Scientist: The target is a PcfK-like protein from unclassified Caudoviricetes, and the sequence may be only one domain of it: MSEWTAKAAARLEDECKSGKFDKYGSAMKQAVKTALLDFCRQDDEFAQAVVQGGSFTDCMTAVGKKVKNGSISDLDAYSAAVGFYFPGARISFEMRIELCEHDGDEISRDSLLVDLSAFL
The binder is a nanobody, and this is its starting sequence: QVQLQESGGGLVQAGGSLRLSCAASGNTSNIKTMGWYRQAPGKEREFVASITYRGLTDYADSVKGRFTISRDNAKNTVYLQMNSLKPEDTAVYYCAVRIRLQPYGSETPIYWGQGTQVTVSS

Folding the sequences together gives this model.
């Protein structure tokens, strides 16, 4: 339900702003919040888990426990945060590269071929 | 296409209990959320309770602590245990399910049952 997404977003923004975080939580809270907001938009059941779950401060404490030798990967941080709110949930990550400016649309790609004799 | 069949409604005295059931049939593989709404005469239909496939629940404030929603995923059935019933709980109770059609496109269809009457006498 979209109301869950709105409630989750409001909760995450408020707790990120007003919560008290240790040094790892303070360093990572903005990136983790942004990822969680995106996951809430993808699935309103995850958003419900965020609304009904523990605090974002506790979430960031859980993420901080995954830090090893002073570092943690983005994917490991996001996975820890997701697992805090929804045990057993998994994330997948896909990156795309775009080498040139895009200015076309679907209509241009569906254009019919015209008279080929004009090219010969 | 999903068909919903409610049962368990009836007449009960204030303070009493009823248990509603709703069985879903047809194309049930994509059912995301099951729940209950109610409509009293002259009022808009209102949310009562919902439960997700993984067991996350939600309740209207007016029923918290008195009503309990549960589901049996193997039977595609949702239950509403209604305790400490009050005359203001009198309504037609509708089973509702939400279907997940796709990851993108946030609208999810709601399928409605025909409703079952609950009457709480004082």
Which part of the target is in play?

Colleague: Mostly helical surface: Trp4, Arg41, Gln42, Asp44, Glu45, Gln48, Ala49 and Gln52, plus Asp43 and Phe86 in loops. It is rich in acid, with some greasy spots. Every structure and outcome here is computed, so an experiment could disagree. The starting design has no pose the model trusts.

Scientist: Take R54H in CDR2 with I110E in CDR3. Does this pair improve binding, or is it a liability?

Colleague: It improves binding, by a large predicted margin, and both mutations are carried forward. His54 now hydrogen-bonds to the target's Glu45 through both backbone and side chain, and it rests against Glu45 and Phe86. A plausible reason is that histidine is both polar and aromatic, which suits that pair. Glu110 has no lasting contact, and without a reliable starting pose the gain can't be divided between the two.

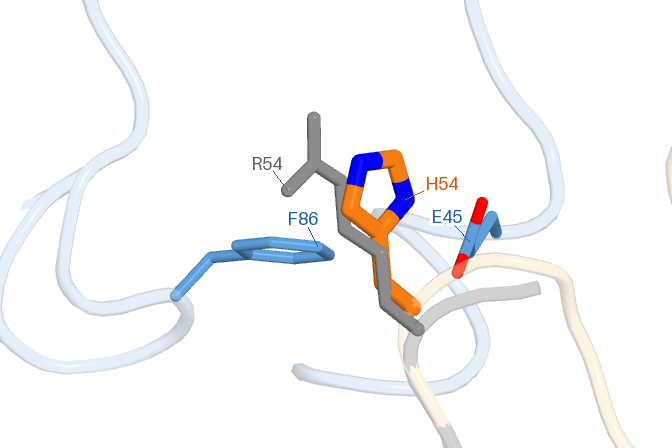
Close-up of R54H, with the old side chain in gray, the new one in orange, and the target's Glu45 and Phe86 in blue. Throughout, dashed lines are the polar contacts of just the one model drawn; only those that persist from model to model count as bonds in the text.

Scientist: Now H54A, S106P and E107D, the last two in CDR3. Do they confer improved recognition of the target?

Colleague: No, predicted recognition worsens. Ala54 keeps the backbone hydrogen bond to Glu45 and still touches Phe86, but the side-chain hydrogen bond is gone, probably because alanine has no polar group to offer. Position 106 has no stable contact either way, and residue 107 stays against the target's Ser2, now with its acid near Asp44. Three mutations came together, so the blame is shared. His54 stays.

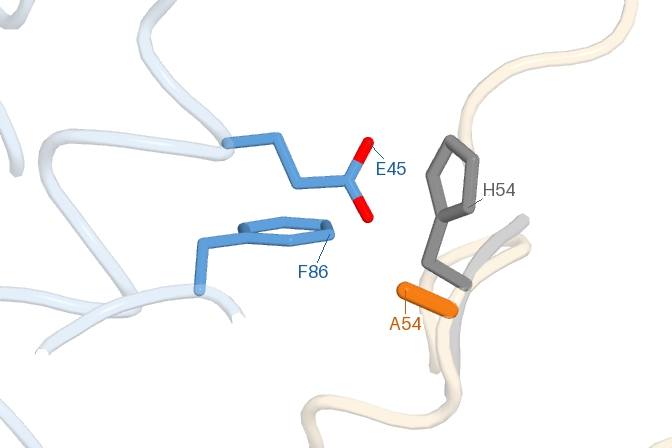
Close-up of H54A beside the target's Glu45 and Phe86.

Scientist: Could you say whether, after T52V and G55P in CDR2, the binder attaches to the target better than before?

Colleague: No, it is expected to attach far less well, and the model loses its trusted pose. In the best design so far, Thr52 hydrogen-bonds to Glu45 and lies against it, while Gly55 only grazes that residue. Valine is close to threonine in size but has no hydroxyl, which may matter beside an acid. Proline's stiffness could contribute too.

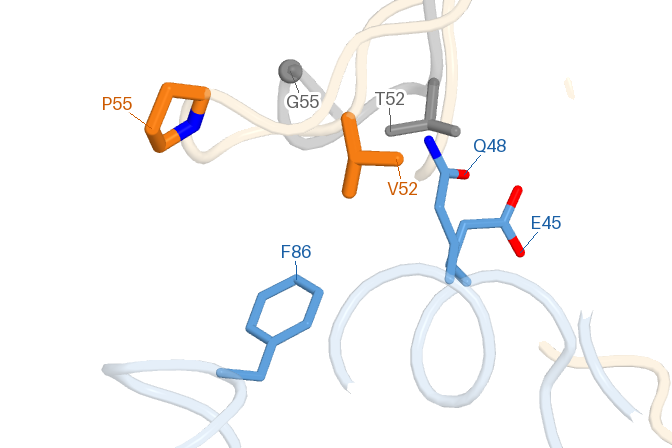
Close-up of T52V and G55P with the target's Glu45, Gln48 and Phe86.

Scientist: Next, H54G with G105D and E110D in CDR3. An improvement, or a liability?

Colleague: A liability, according to the predictions. Gly54 keeps only the backbone hydrogen bond to Glu45; the side-chain bond and the contact with Phe86 disappear, as one would expect with no side chain. Positions 105 and 110 have no steady contact before or after, so the visible loss is at 54, though that doesn't prove it is the whole cause.

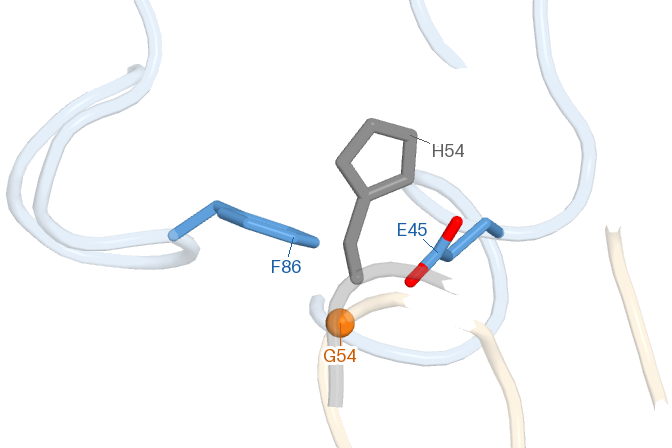
Close-up of H54G with the target's Glu45 and Phe86.

Scientist: And L56V with T57I, neighbours in CDR2: is recognition of the target improved?

Colleague: No, it worsens greatly in the predictions, and no dependable pose remains. Leu56 had been lying against Glu45, Gln48 and Ala49, while the backbone of Thr57 hydrogen-bonds to Gln48 and Gln52. Valine is shorter than leucine and may fill that spot less well. This variant can't separate the two mutations.

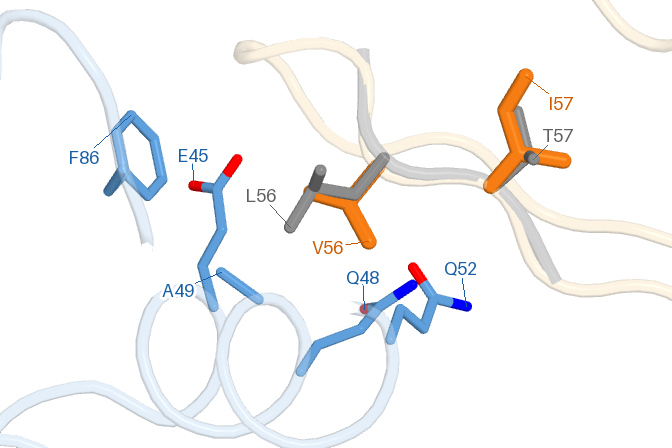
Close-up of L56V and T57I, laid onto the earlier design's pose, with the target's Glu45, Gln48, Ala49, Gln52 and Phe86.

Scientist: What about L56V again, with K32Y in CDR1 and R98I in CDR3? Does the binder attach better than before?

Colleague: No, much less well, by prediction, and again without a pose to trust. Arg98 had formed a salt bridge with Asp44, and Lys32 sat at the edge of Asp43 and Asp44. Both mutations remove positive charge facing acids, a likely cost, but L56V is here as well.

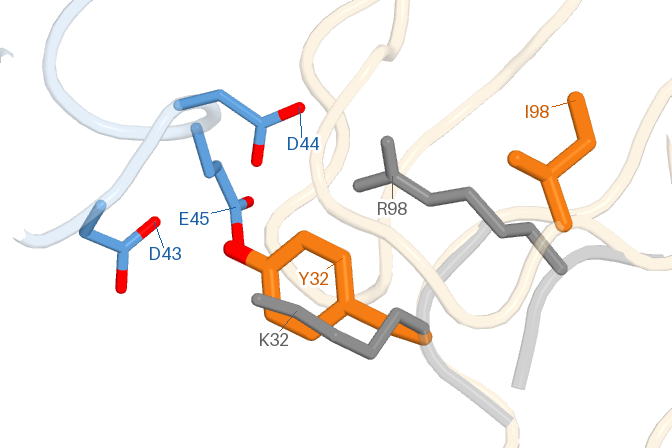
Close-up of K32Y and R98I, laid onto the earlier design's pose, with the target's Asp43, Asp44 and Glu45.

Scientist: Then T57L, S106P and P109V, the last two in CDR3. Do they help binding or hurt it?

Colleague: They help, and plainly so in the predictions; all three are carried forward. Leu57 keeps the backbone hydrogen bonds to Gln48 and Gln52, which presumably depend little on the side chain. Pro106 lightly touches Arg41 and Asp44, and Val109 has no steady contact. Elsewhere, Lys32 gains a salt bridge with Glu45. Which mutation brings the benefit is unclear.

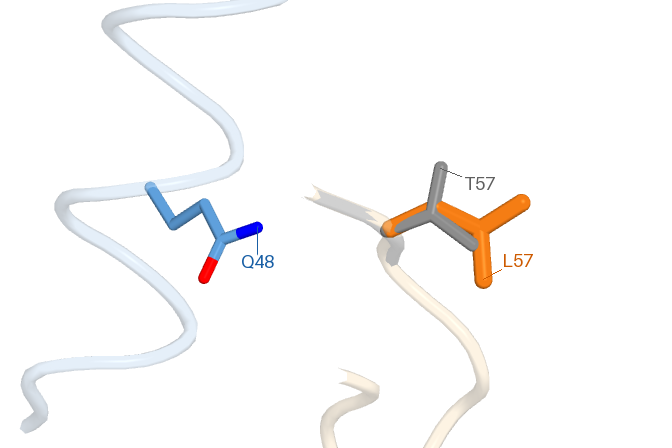
Close-up of T57L with the target's Gln48.

Scientist: With those in place, consider L57T, P103R and E107G. Is recognition any better?

Colleague: No, it is predicted to be worse. Thr57 makes the same backbone hydrogen bonds as Leu57, and position 103 makes no stable contact either way. Glu107, however, had been lying against Asp44 with a backbone hydrogen bond to it, and Gly107 loses both. The Lys32 salt bridge with Glu45 goes too. The contacts point towards 107 more than 57, without settling it.

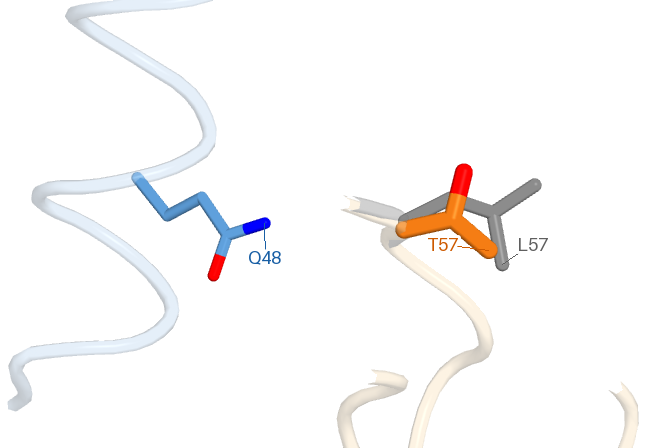
Close-up of L57T with the target's Gln48.

Scientist: Could you tell me whether T52F, R98L and E107N make the binder attach better?

Colleague: They don't; the predicted loss is large, and the pose is no longer reliable. Phe52 can't replace threonine's hydrogen bond to Glu45, and it is much bulkier. Leu98 gives up a positive charge near Asp44, although Arg98 only skims that residue in the best design so far. The three effects can't be told apart.

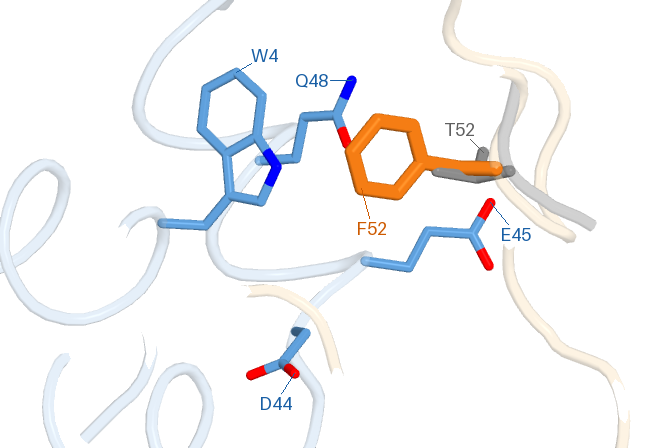
Close-up of T52F, laid onto the earlier design's pose, with the target's Trp4, Asp44, Glu45 and Gln48.

Scientist: G55K and D58E, both in CDR2: gain or liability?

Colleague: A liability, the predictions say. Yet the contacts hardly change: residue 55 still just grazes Glu45, and residue 58 still lies against Trp4. Glutamate is longer than aspartate with the same charge, but nothing in the contacts explains the drop.

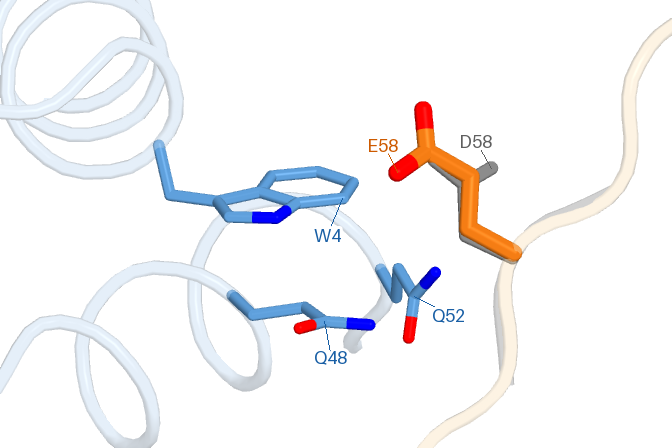
Close-up of D58E with the target's Trp4, Gln48 and Gln52.

Scientist: D58E once more, now with G105L and E107T in CDR3. Does it confer improved recognition?

Colleague: No, the model expects poorer recognition. Glu58 again keeps its place against Trp4. The losses are in CDR3: Gly105 had shared a backbone-to-backbone hydrogen bond with Gln42, and Glu107 had held Asp44. Both contacts vanish. Leucine's bulk may disturb the loop, but that is only an inference.

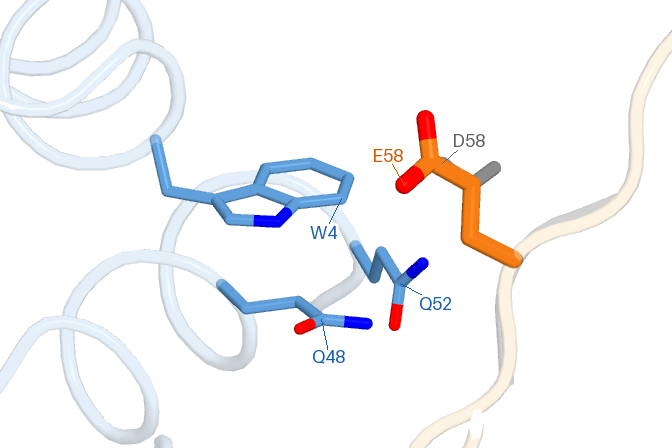
Close-up of D58E in this second combination, with the target's Trp4, Gln48 and Gln52.

Scientist: And T52V with G105R: does the binder hold the target better than before?

Colleague: No, far less well in the predictions, with no trustworthy pose. Valine again lacks the hydroxyl that could bond to Glu45, and Arg105 replaces the small glycine that paired with Gln42. Either could be responsible.

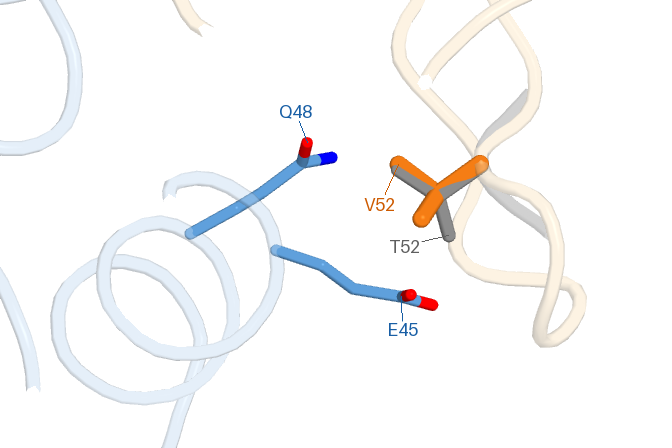
Close-up of T52V, laid onto the earlier design's pose, with the target's Glu45 and Gln48.

Scientist: T52I and L56R in CDR2, with Y104K in CDR3. Better binding, or a liability?

Colleague: A serious liability, as modelled, and the pose is lost. Isoleucine, like valine, has no hydroxyl for Glu45. Arg56 puts a charge where leucine had lain against Glu45, Gln48 and Ala49; nearby acid evidently doesn't make up for the combined changes. Tyr104 had only brushed Gln42.

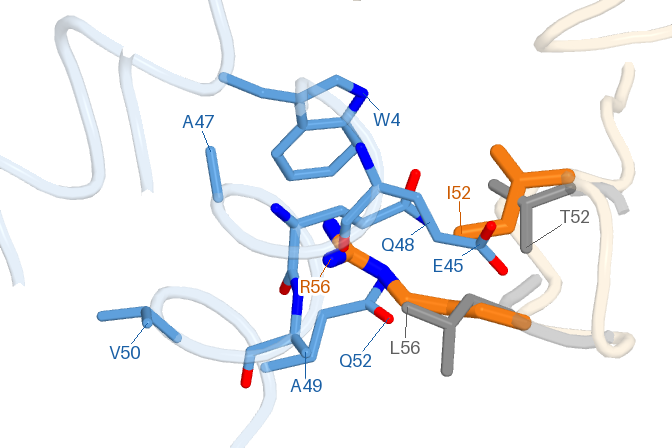
Close-up of T52I and L56R, laid onto the earlier design's pose, with the target's Trp4, Glu45, Ala47, Gln48, Ala49, Val50 and Gln52.

Scientist: Does Y53T in CDR2, paired with Y104F in CDR3, improve recognition?

Colleague: No, the prediction is for worse recognition. Thr53 grazes Glu45 just as Tyr53 did, while Phe104 loses the faint touch on Gln42. The Lys32 salt bridge with Glu45 also disappears, though the contacts don't show why.

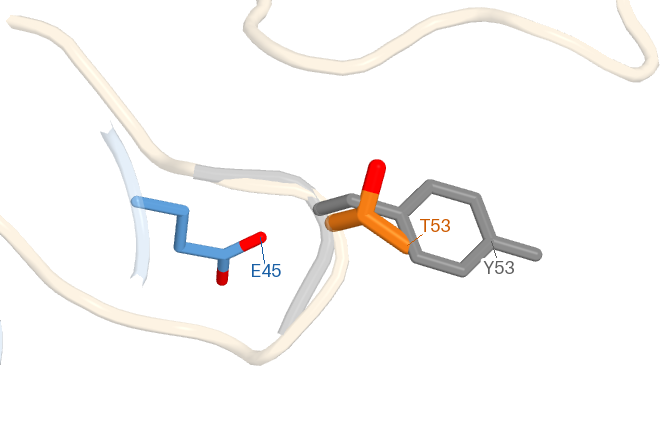
Close-up of Y53T with the target's Glu45.

Scientist: Consider T52K, H54F and L56H, all in CDR2. Does the binder attach better with them?

Colleague: No, much less well by prediction, with no pose to rely on. Phe54 keeps an aromatic ring but can't make histidine's side-chain hydrogen bond to Glu45. Lys52 brings a charge opposite to Glu45's, yet the variant still fails, and His56 is more polar than the leucine it replaces. Their shares can't be separated.

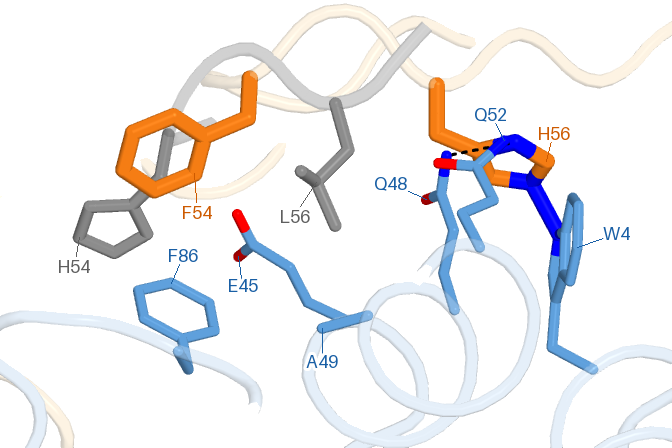
Close-up of H54F and L56H with the target's Trp4, Glu45, Gln48, Ala49, Gln52 and Phe86.

Scientist: So which design comes out on top?

Colleague: The one carrying R54H, I110E, T57L, S106P and P109V, predicted to bind far better than the start: QVQLQESGGGLVQAGGSLRLSCAASGNTSNIKTMGWYRQAPGKEREFVASITYHGLLDYADSVKGRFTISRDNAKNTVYLQMNSLKPEDTAVYYCAVRIRLQPYGPETVEYWGQGTQVTVSS

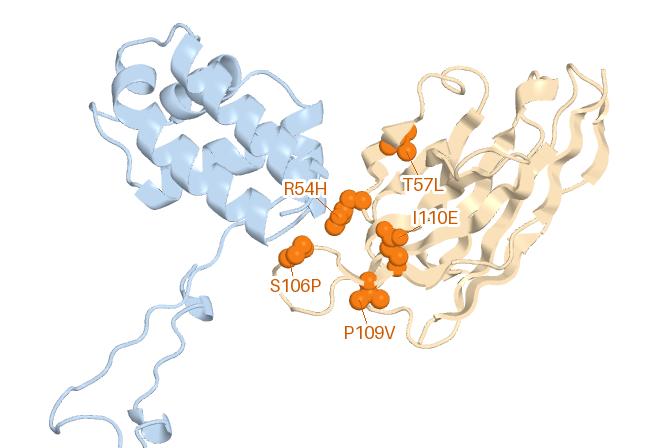
The whole final complex, with the target in pale blue, the binder in pale orange, and the side chains that differ from the start as orange spheres.

Scientist: What does this target want from a binder?

Colleague: The predictions favour a CDR2 built around Glu45. Keep a small hydroxyl side chain at 52, since Val, Ile, Phe and Lys all come with large losses; histidine at 54, over Ala, Gly or Phe; and leucine at 56, over Val, Arg or His. Position 57 works through its backbone, and leucine is acceptable there. Aspartate at 58, against Trp4, does better than glutamate, for no visible reason. Each of these was tested in company, so none is proven alone.

Around the acids, positive charge makes sense: Lys32 pairs with Glu45, and Arg100, never varied, pairs with Asp43 and hydrogen-bonds to the backbone of Gln42. Losing Arg98 coincides with large drops. Keep Gly105 small for its backbone bond to Gln42. Keep Glu107 too: despite its like charge near Asp44, no replacement tried there comes out ahead. Above all, avoid trading away the polar contacts to Glu45 or the greasy one at 56.